The target was an acyl carrier protein from Pseudonocardiaceae, one of a family of small proteins that hold growing acyl chains during biosynthesis. The site was a mostly helical surface, with exposed hydrophobic side chains set among charged ones.

Target sequence: MTTAVSERMQQIREIVCTHLELDDAELTETSDFADDHEADSLSLMDVLAALEKKFGVTIDQAQFARMTNLRAVYEVVSESASW

The starting binder, an antibody Fv: VH: EVQLVQSGAEVKKPGESLKISCKGSGYMGELDVIGWVRQMPGKGLEWMGIISPYYGHTRYSPSFQGQVTISADKSITTAYLQWSSLKASDTAMYYCARGWPRWSFSSLHWGQGTLVTVSS VL: DIVMTQTPLSSPVTLGQPASISCRSSQSLLDSDGINYLYWLQQRPGQPPRLLIYEASNRASGVPDRFSGSGAGTDFTLKISRVEAEDVGVYYCMQYRRHPLTFGGGTKVEIK

Modelled complex:
């Protein structure tokens, strides 16, 4: 994992933990937001909006369904930002 | 521009039930959110709760949890606010508002309001 | 809940003079995305509220440039550089950094 990838992942993790009200230790890269953390669509919509603002990107609304865990969120943001 | 049209004014007695509506015109997307706001006579604004009409998920402000029901019918782009048993203290103006989560875009739109009067 | 405290409660002003409204939050409204989730609404007499300022300092569409928002963290200000008769009404700050969404108590702007 490069330094840029690590920094970007940490930024994404901070946003996700903030909006899902999770401690850093509770969230793993593959834990499911809905199933493991009881996230609902309203919380995940907040995550989407915060990611767009943080990285200055537009995330296609069709990608919302993919945003099920931290790893998948990174992939969606990376694609939108052309990383 | 999206318009929100609310149902008409209501005059009710304590103990009666009531369901008021907020219908969006135009396209409402998968990520749109409708909120309900109470304004008691001569008082400020209070968020009651929000709903995602597409997903049916709701969030209530703590003081309104269990006091009202917020629901939606996405097939007609309509959100509802419902009481099972009205109290005189429910006399207020009720607004609906539509926006994107976090209201971070300049597209927060308001309905015209529904006056609910509850008196014996 | 994040408590939003507005001052003053009432702001009588002379036409053409400035008005300044303060909003203080009990917790920082600055999120990890670098945005302050603070909004200003205007409610003219007998009308529904309307959005004036989003994200602390951005004017909503159709809002005159005499309205400006500033501040960060826990302290925010709405300014009207030259009050006009149409600016009479009640102004609210609102936060959406944390559930539940909360409003300030309102500031009435009126012409004296």

Numbering runs sequentially along each chain. Binder residues carry a VH or VL label, and unlabelled residues belong to the target. At the start, VH covered L42, M45 and F64 and formed a salt bridge with D40, while VL lay against K53.

Every structure and binding outcome here was computed rather than measured. Each variant was built from and compared with the best design so far, called the reference.

## Variant 1: VH S52L

The takeaway for VH S52L was that predicted binding deteriorated. The serine, in CDR-H2, had only grazed S41, L42 and M45, and with leucine the binder could not be placed reliably. There may have been too little room for a larger side chain.

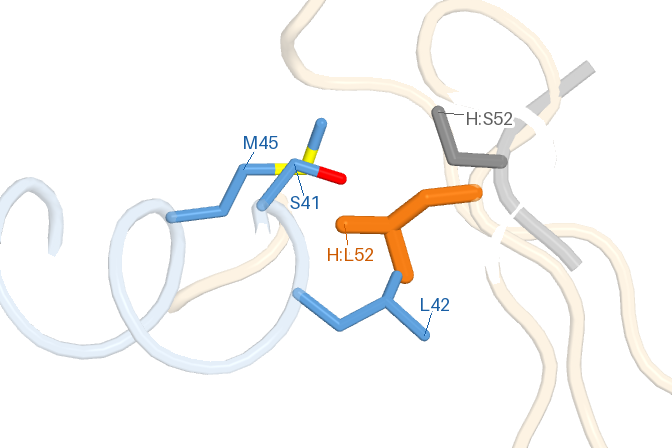
VH S52L overlaid on the reference pose, with the old side chain in gray, the new one in orange, and target S41, L42 and M45 in blue. The close-ups each come from a single predicted structure, whose polar contacts are dashed; the text counts only contacts that most of the models share.

## Variant 2: VL E55D

With VL E55D installed, the antibody was predicted to be an equivalent binder, and the reference stayed. The shorter acid lost its salt bridge to K53, while VL H99 gained a hydrogen bond to D46, perhaps offsetting the loss.

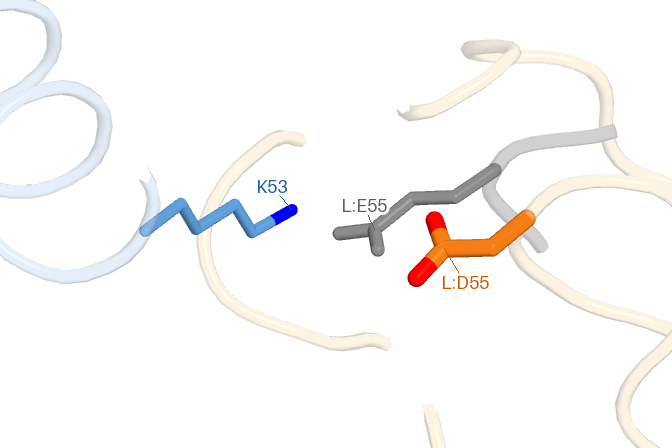
VL E55D beside target K53.

## Variant 3: VH S52Y + VH H57S + VL Y37D

The predicted affinity of VH S52Y + VH H57S + VL Y37D fell sharply. VH H57 had rested against D40 and hydrogen-bonded to S41, whereas the other two residues made only glancing contacts. No trustworthy pose emerged. Crowding at VH position 52 was again plausible, but its share of the loss was unknown.

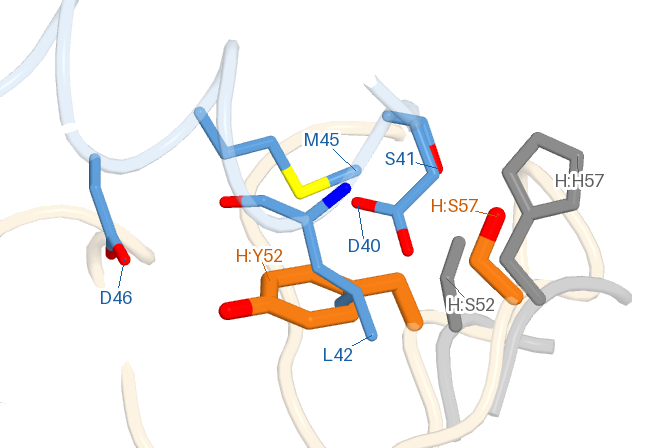
VH H57S and VH S52Y overlaid on the reference pose, with target D40, S41, L42, M45 and D46.

## Variant 4: VH G29S + VH P101I + VH W103Y

Within the binding loops, VH G29S + VH P101I + VH W103Y favored predicted binding. VH Y103 settled against H19, where tryptophan had made no lasting contact, and VH S29 began to brush Q61. VH I101, like the proline, only skimmed M45 and A49. The smaller aromatic ring may have fitted better, though no substitution was tested alone. All three entered the new reference.

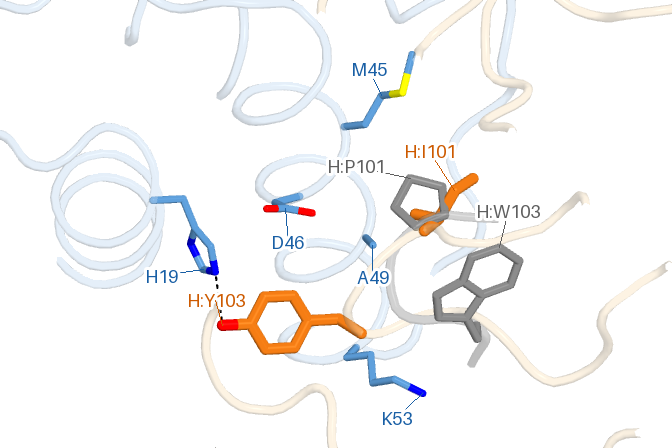
VH W103Y and VH P101I near target H19, M45, D46, A49 and K53, with the old binder overlaid on the new pose.

## Variant 5: VH Y55N + VH T58R + VH Y103N

For VH Y55N + VH T58R + VH Y103N, the takeaway was a steep decline in computed binding. VH Y55 had covered S41, M45 and F64, while asparagine offered just a hydrogen bond to S41, probably leaving hydrophobic surface exposed. VH N103 hydrogen-bonded to H19 and met A49 and A50, and VH R58 stayed peripheral. Salt bridges from VH R59 and VH R102 to D46 also disappeared.

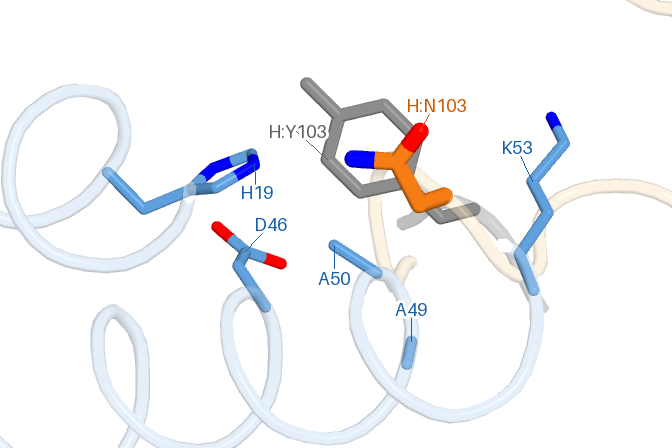
VH Y103N with target H19, D46, A49, A50 and K53.

## Variant 6: VH R102P

Carrying VH R102P, the antibody was predicted to be an inferior binder. The arginine had formed a salt bridge with D46, but proline hardly reached D46 or A49, and VH H57 lost its contact with L42. Removing the charge pair was the likeliest cause, although proline could also have constrained CDR-H3.

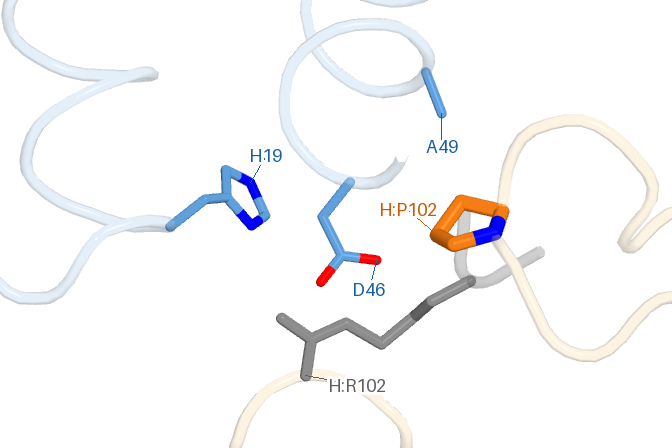
VH R102P with target H19, D46 and A49.

## Variant 7: VH E30Y + VH L31S + VH V33I

Modelled affinity decreased for VH E30Y + VH L31S + VH V33I. VH L31 had nestled among M45, Q61 and F64, whereas serine only hydrogen-bonded to Q61. VH Y30 gained packing against Q61 and A62, and VH I33 reached M45 as well as L42. These additions apparently could not replace the leucine's hydrophobic fit.

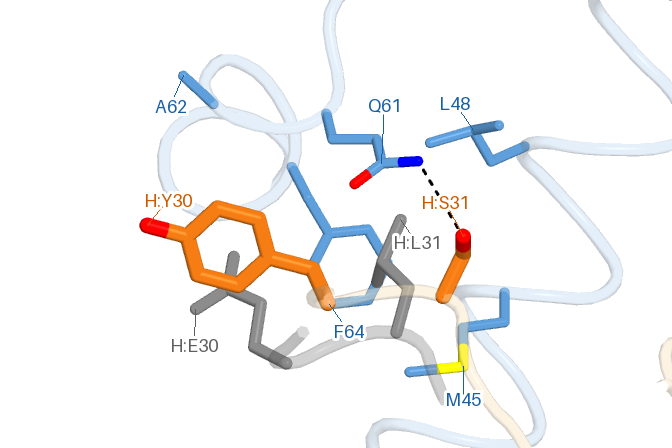
VH L31S and VH E30Y with target M45, L48, Q61, A62 and F64.

## Variant 8: VH T58Y + VH R102H + VH Y103E

Together, VH T58Y + VH R102H + VH Y103E strongly disfavored predicted binding. VH H102 lacked the salt bridge to D46, and VH E103 traded packing on H19 for a position near the similarly charged E52. VH Y58 remained at the margin of L42. A more negative CDR-H3 probably suited these acidic neighbors poorly.

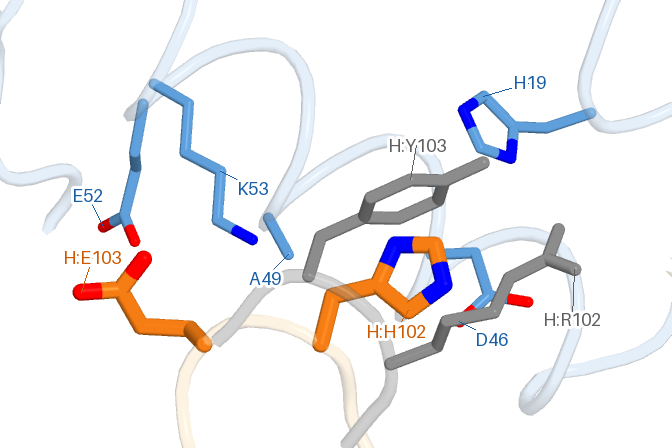
VH R102H and VH Y103E with target H19, D46, A49, E52 and K53.

## Variant 9: VH S52L + VH R59H + VL I35Q

The verdict on VH S52L + VH R59H + VL I35Q was much poorer predicted binding. In the reference, VH R59 bridged D40 and D46, hydrogen-bonded to S43 and joined VH S52 against L42, while VL I35 leaned on K53. The variant had no dependable pose. VH S52L had already hurt alone, and losing the arginine may have compounded that.

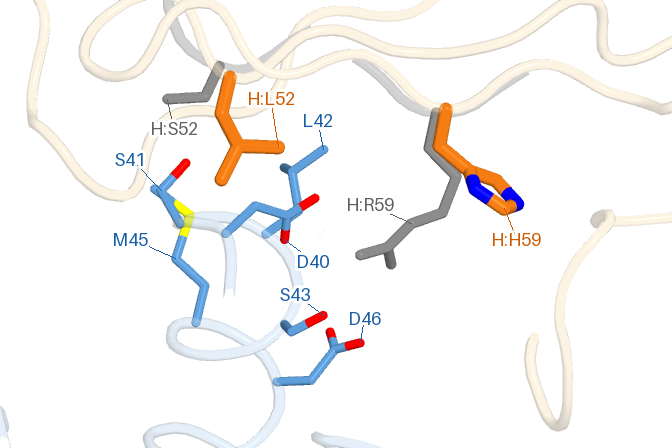
VH R59H and VH S52L overlaid on the reference pose, with target D40, S41, L42, S43, M45 and D46.

## Variant 10: VH H57D

With VH H57D in place, the antibody was predicted to be a far superior binder, and it became the reference. Aspartate kept the hydrogen bonds to the backbone and side chain of S41, along with packing on D40 and L42. Carboxylates accept hydrogen bonds well at the start of a helix, which may have helped. Still, the contacts did not explain so large a gain: the new charge sat near D40, and VH R59 lost its bridge to D46.

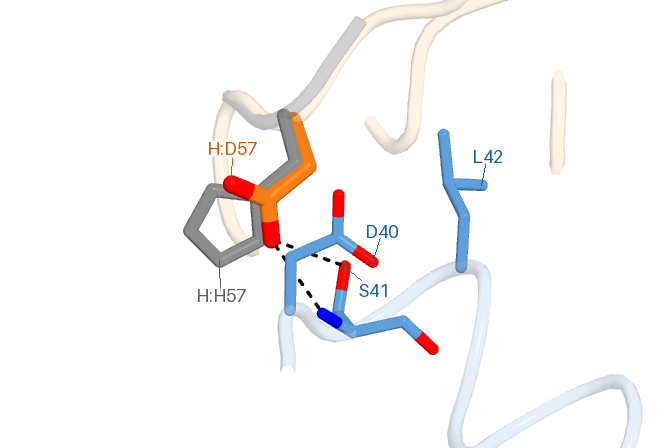
VH H57D with target D40, S41 and L42.

## Variant 11: VH E30K

The VH E30K variant's computed affinity was maintained, and the reference was unchanged. Glutamate and lysine both merely brushed M45, suggesting that charge mattered little at this CDR-H1 position.

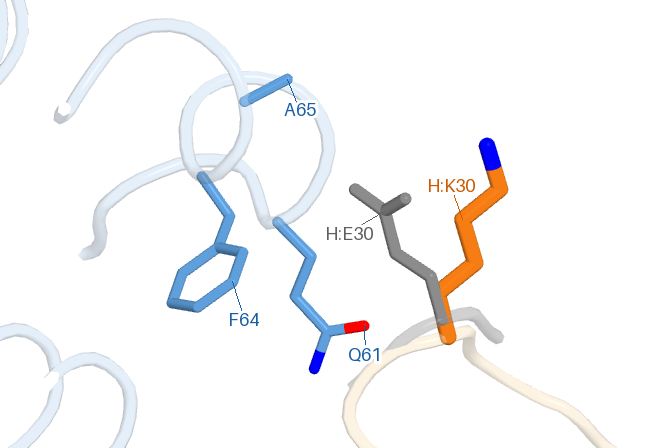
VH E30K with target Q61, F64 and A65.

## Variant 12: VH S29F + VH D57N + VH Y103R

Across the heavy-chain loops, VH S29F + VH D57N + VH Y103R heavily disfavored modelled binding. In the reference, VH S29 now hydrogen-bonded to Q61, and VH Y103 spread over H19, D46, A49 and A50, with a backbone hydrogen bond to K53. Their replacements lost these interactions, and VH Y55 left M45 and F64. VH N57 kept the bonds to S41, but neither those nor new contacts from VH M28 and VH S52 appeared to compensate.

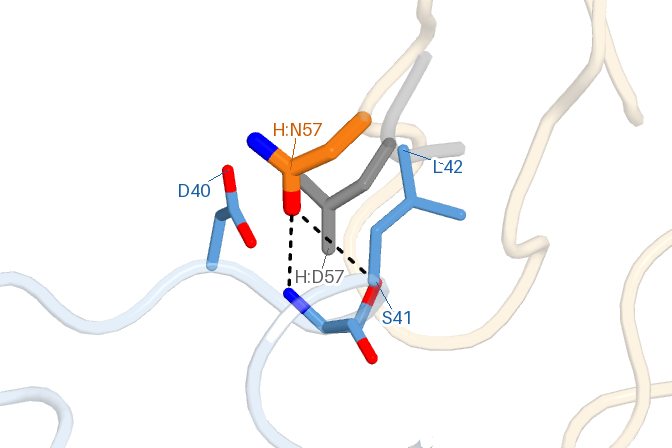
VH D57N with target D40, S41 and L42.

## Variant 13: VH R59M

The takeaway for VH R59M was weaker predicted binding. Arginine had paired with D40, hydrogen-bonded to S43 and lain along L42. Methionine retained only a faint touch on L42, and the backbone bond between VH Y103 and K53 vanished too. The position seemed to need arginine's charged, hydrogen-bonding tip.

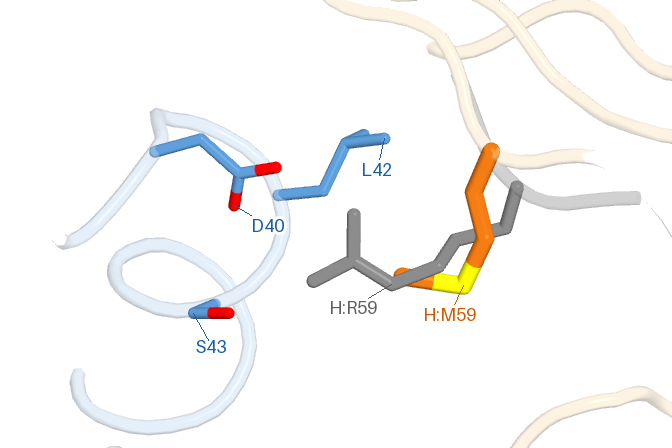
VH R59M with target D40, L42 and S43.

## Variant 14: VH R59M + VH Y103L + VL D33W

With VH R59M + VH Y103L + VL D33W installed, the antibody was modelled as a poorer binder. Methionine did pack against L42 this time, but still lacked the polar links to D40 and S43. VH L103 kept only A50 and the backbone bond to K53, while VL W33 also reached A50. Hydrophobic contact apparently did not make up for the losses.

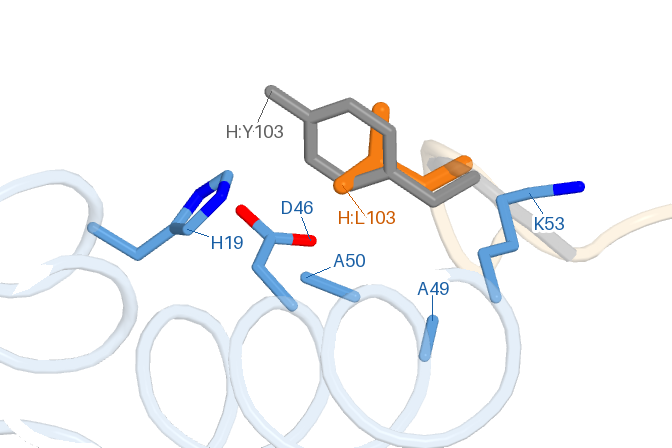
VH Y103L with target H19, D46, A49, A50 and K53.

## Variant 15: VH E30S

Predicted affinity held steady for VH E30S, which was not carried forward. Serine grazed M45 just as glutamate had, further evidence of a tolerant position at the interface's edge.

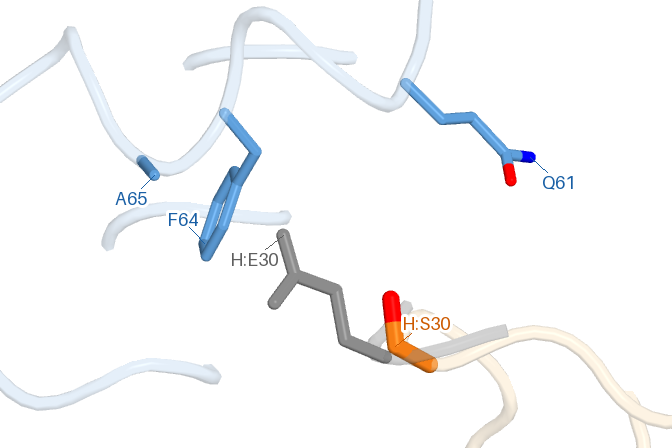
VH E30S with target Q61, F64 and A65.

## Variant 16: VH S104R + VL I35D + VL H99Y

In the binding region, VH S104R + VL I35D + VL H99Y favored computed binding, and all three joined the reference. VH S104 had scarcely reached A49, whereas arginine packed against it and formed a salt bridge with E52. VL D35 replaced nonpolar contact on K53 with a salt bridge, and VL Y99 lightly touched D46.

K53 also gained a salt bridge from VL D33 and a hydrogen bond from VL Y37, while losing its backbone bond with VH Y103. Better charge matching around E52 and K53 probably drove the gain, though the substitutions were not separated.

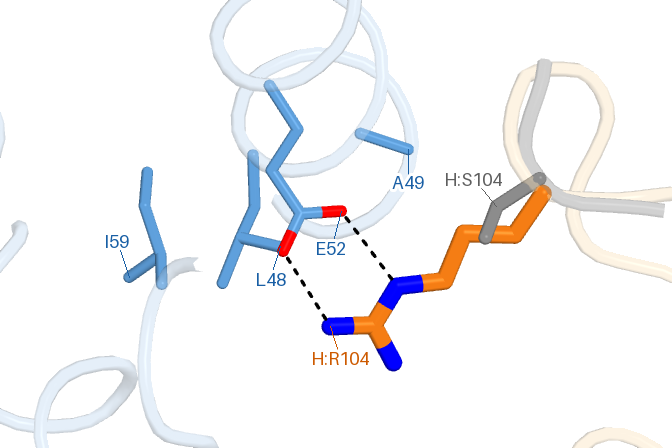
VH S104R with target L48, A49, E52 and I59.

## Variant 17: VH L31G + VH Y55R + VH R59K

The expected affinity of VH L31G + VH Y55R + VH R59K dropped greatly. Glycine gave up the leucine's packing on M45, Q61 and F64, and both VH R55 and VH I101 lacked the earlier packing on M45. VH K59 preserved the D40 salt bridge but not the S43 hydrogen bond. Uncovering the hydrophobic patch likely outweighed new hydrogen bonds elsewhere to H19 and D46.

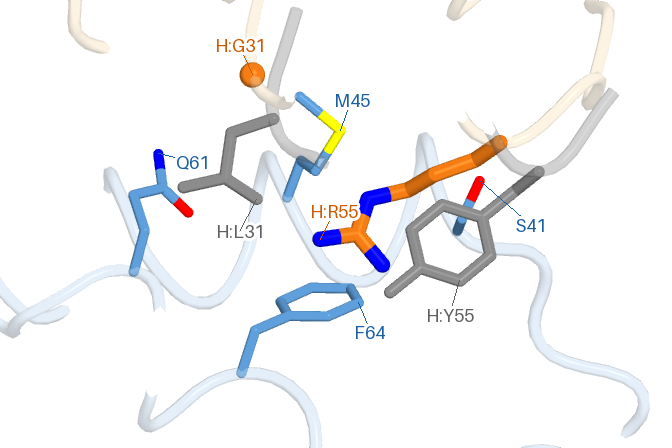
VH Y55R and VH L31G with target S41, M45, Q61 and F64.

## What this target wanted

The best design was variant 16, predicted to bind far better than the start, with a confidently modelled interface. It carried VH G29S + VH H57D + VH P101I + VH W103Y + VH S104R + VL I35D + VL H99Y.

Its sequence: VH: EVQLVQSGAEVKKPGESLKISCKGSGYMSELDVIGWVRQMPGKGLEWMGIISPYYGDTRYSPSFQGQVTISADKSITTAYLQWSSLKASDTAMYYCARGWIRYRFSSLHWGQGTLVTVSS VL: DIVMTQTPLSSPVTLGQPASISCRSSQSLLDSDGDNYLYWLQQRPGQPPRLLIYEASNRASGVPDRFSGSGAGTDFTLKISRVEAEDVGVYYCMQYRRYPLTFGGGTKVEIK

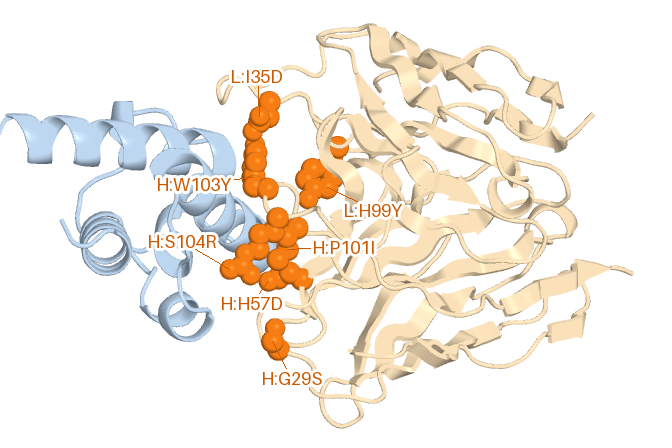
The final complex, with the target in pale blue, the binder in pale orange and side chains that differ from the start as orange spheres.

The predictions favored hydrophobic cover over the target's nonpolar patch: VH L31 and VH Y55 on M45 and F64, VH V33 and VH I50 on L42, and VH I101 on M45. The aromatic VH Y103 extended that cover across H19, A49 and A50.

Around it, they favored well-matched polar partners. Aspartate at VH position 57, hydrogen-bonded to S41, was the only gain traced to a single substitution. Arginines at VH positions 59, 102 and 104 paired with D40, D46 and E52, respectively, and VH S29 hydrogen-bonded to Q61. The acidic VL D33, VL D35 and VL E55 surrounded K53, helped by VL Y37.

VH position 30 tolerated lysine or serine, and VL position 55 a shorter acid. The predictions argued against bulk at VH position 52 and against removing VH R59 or VH R102. Less directly, since the evidence came from combined substitutions, they also disfavored small or polar replacements for VH L31 and VH Y55, and giving up the ring of VH Y103.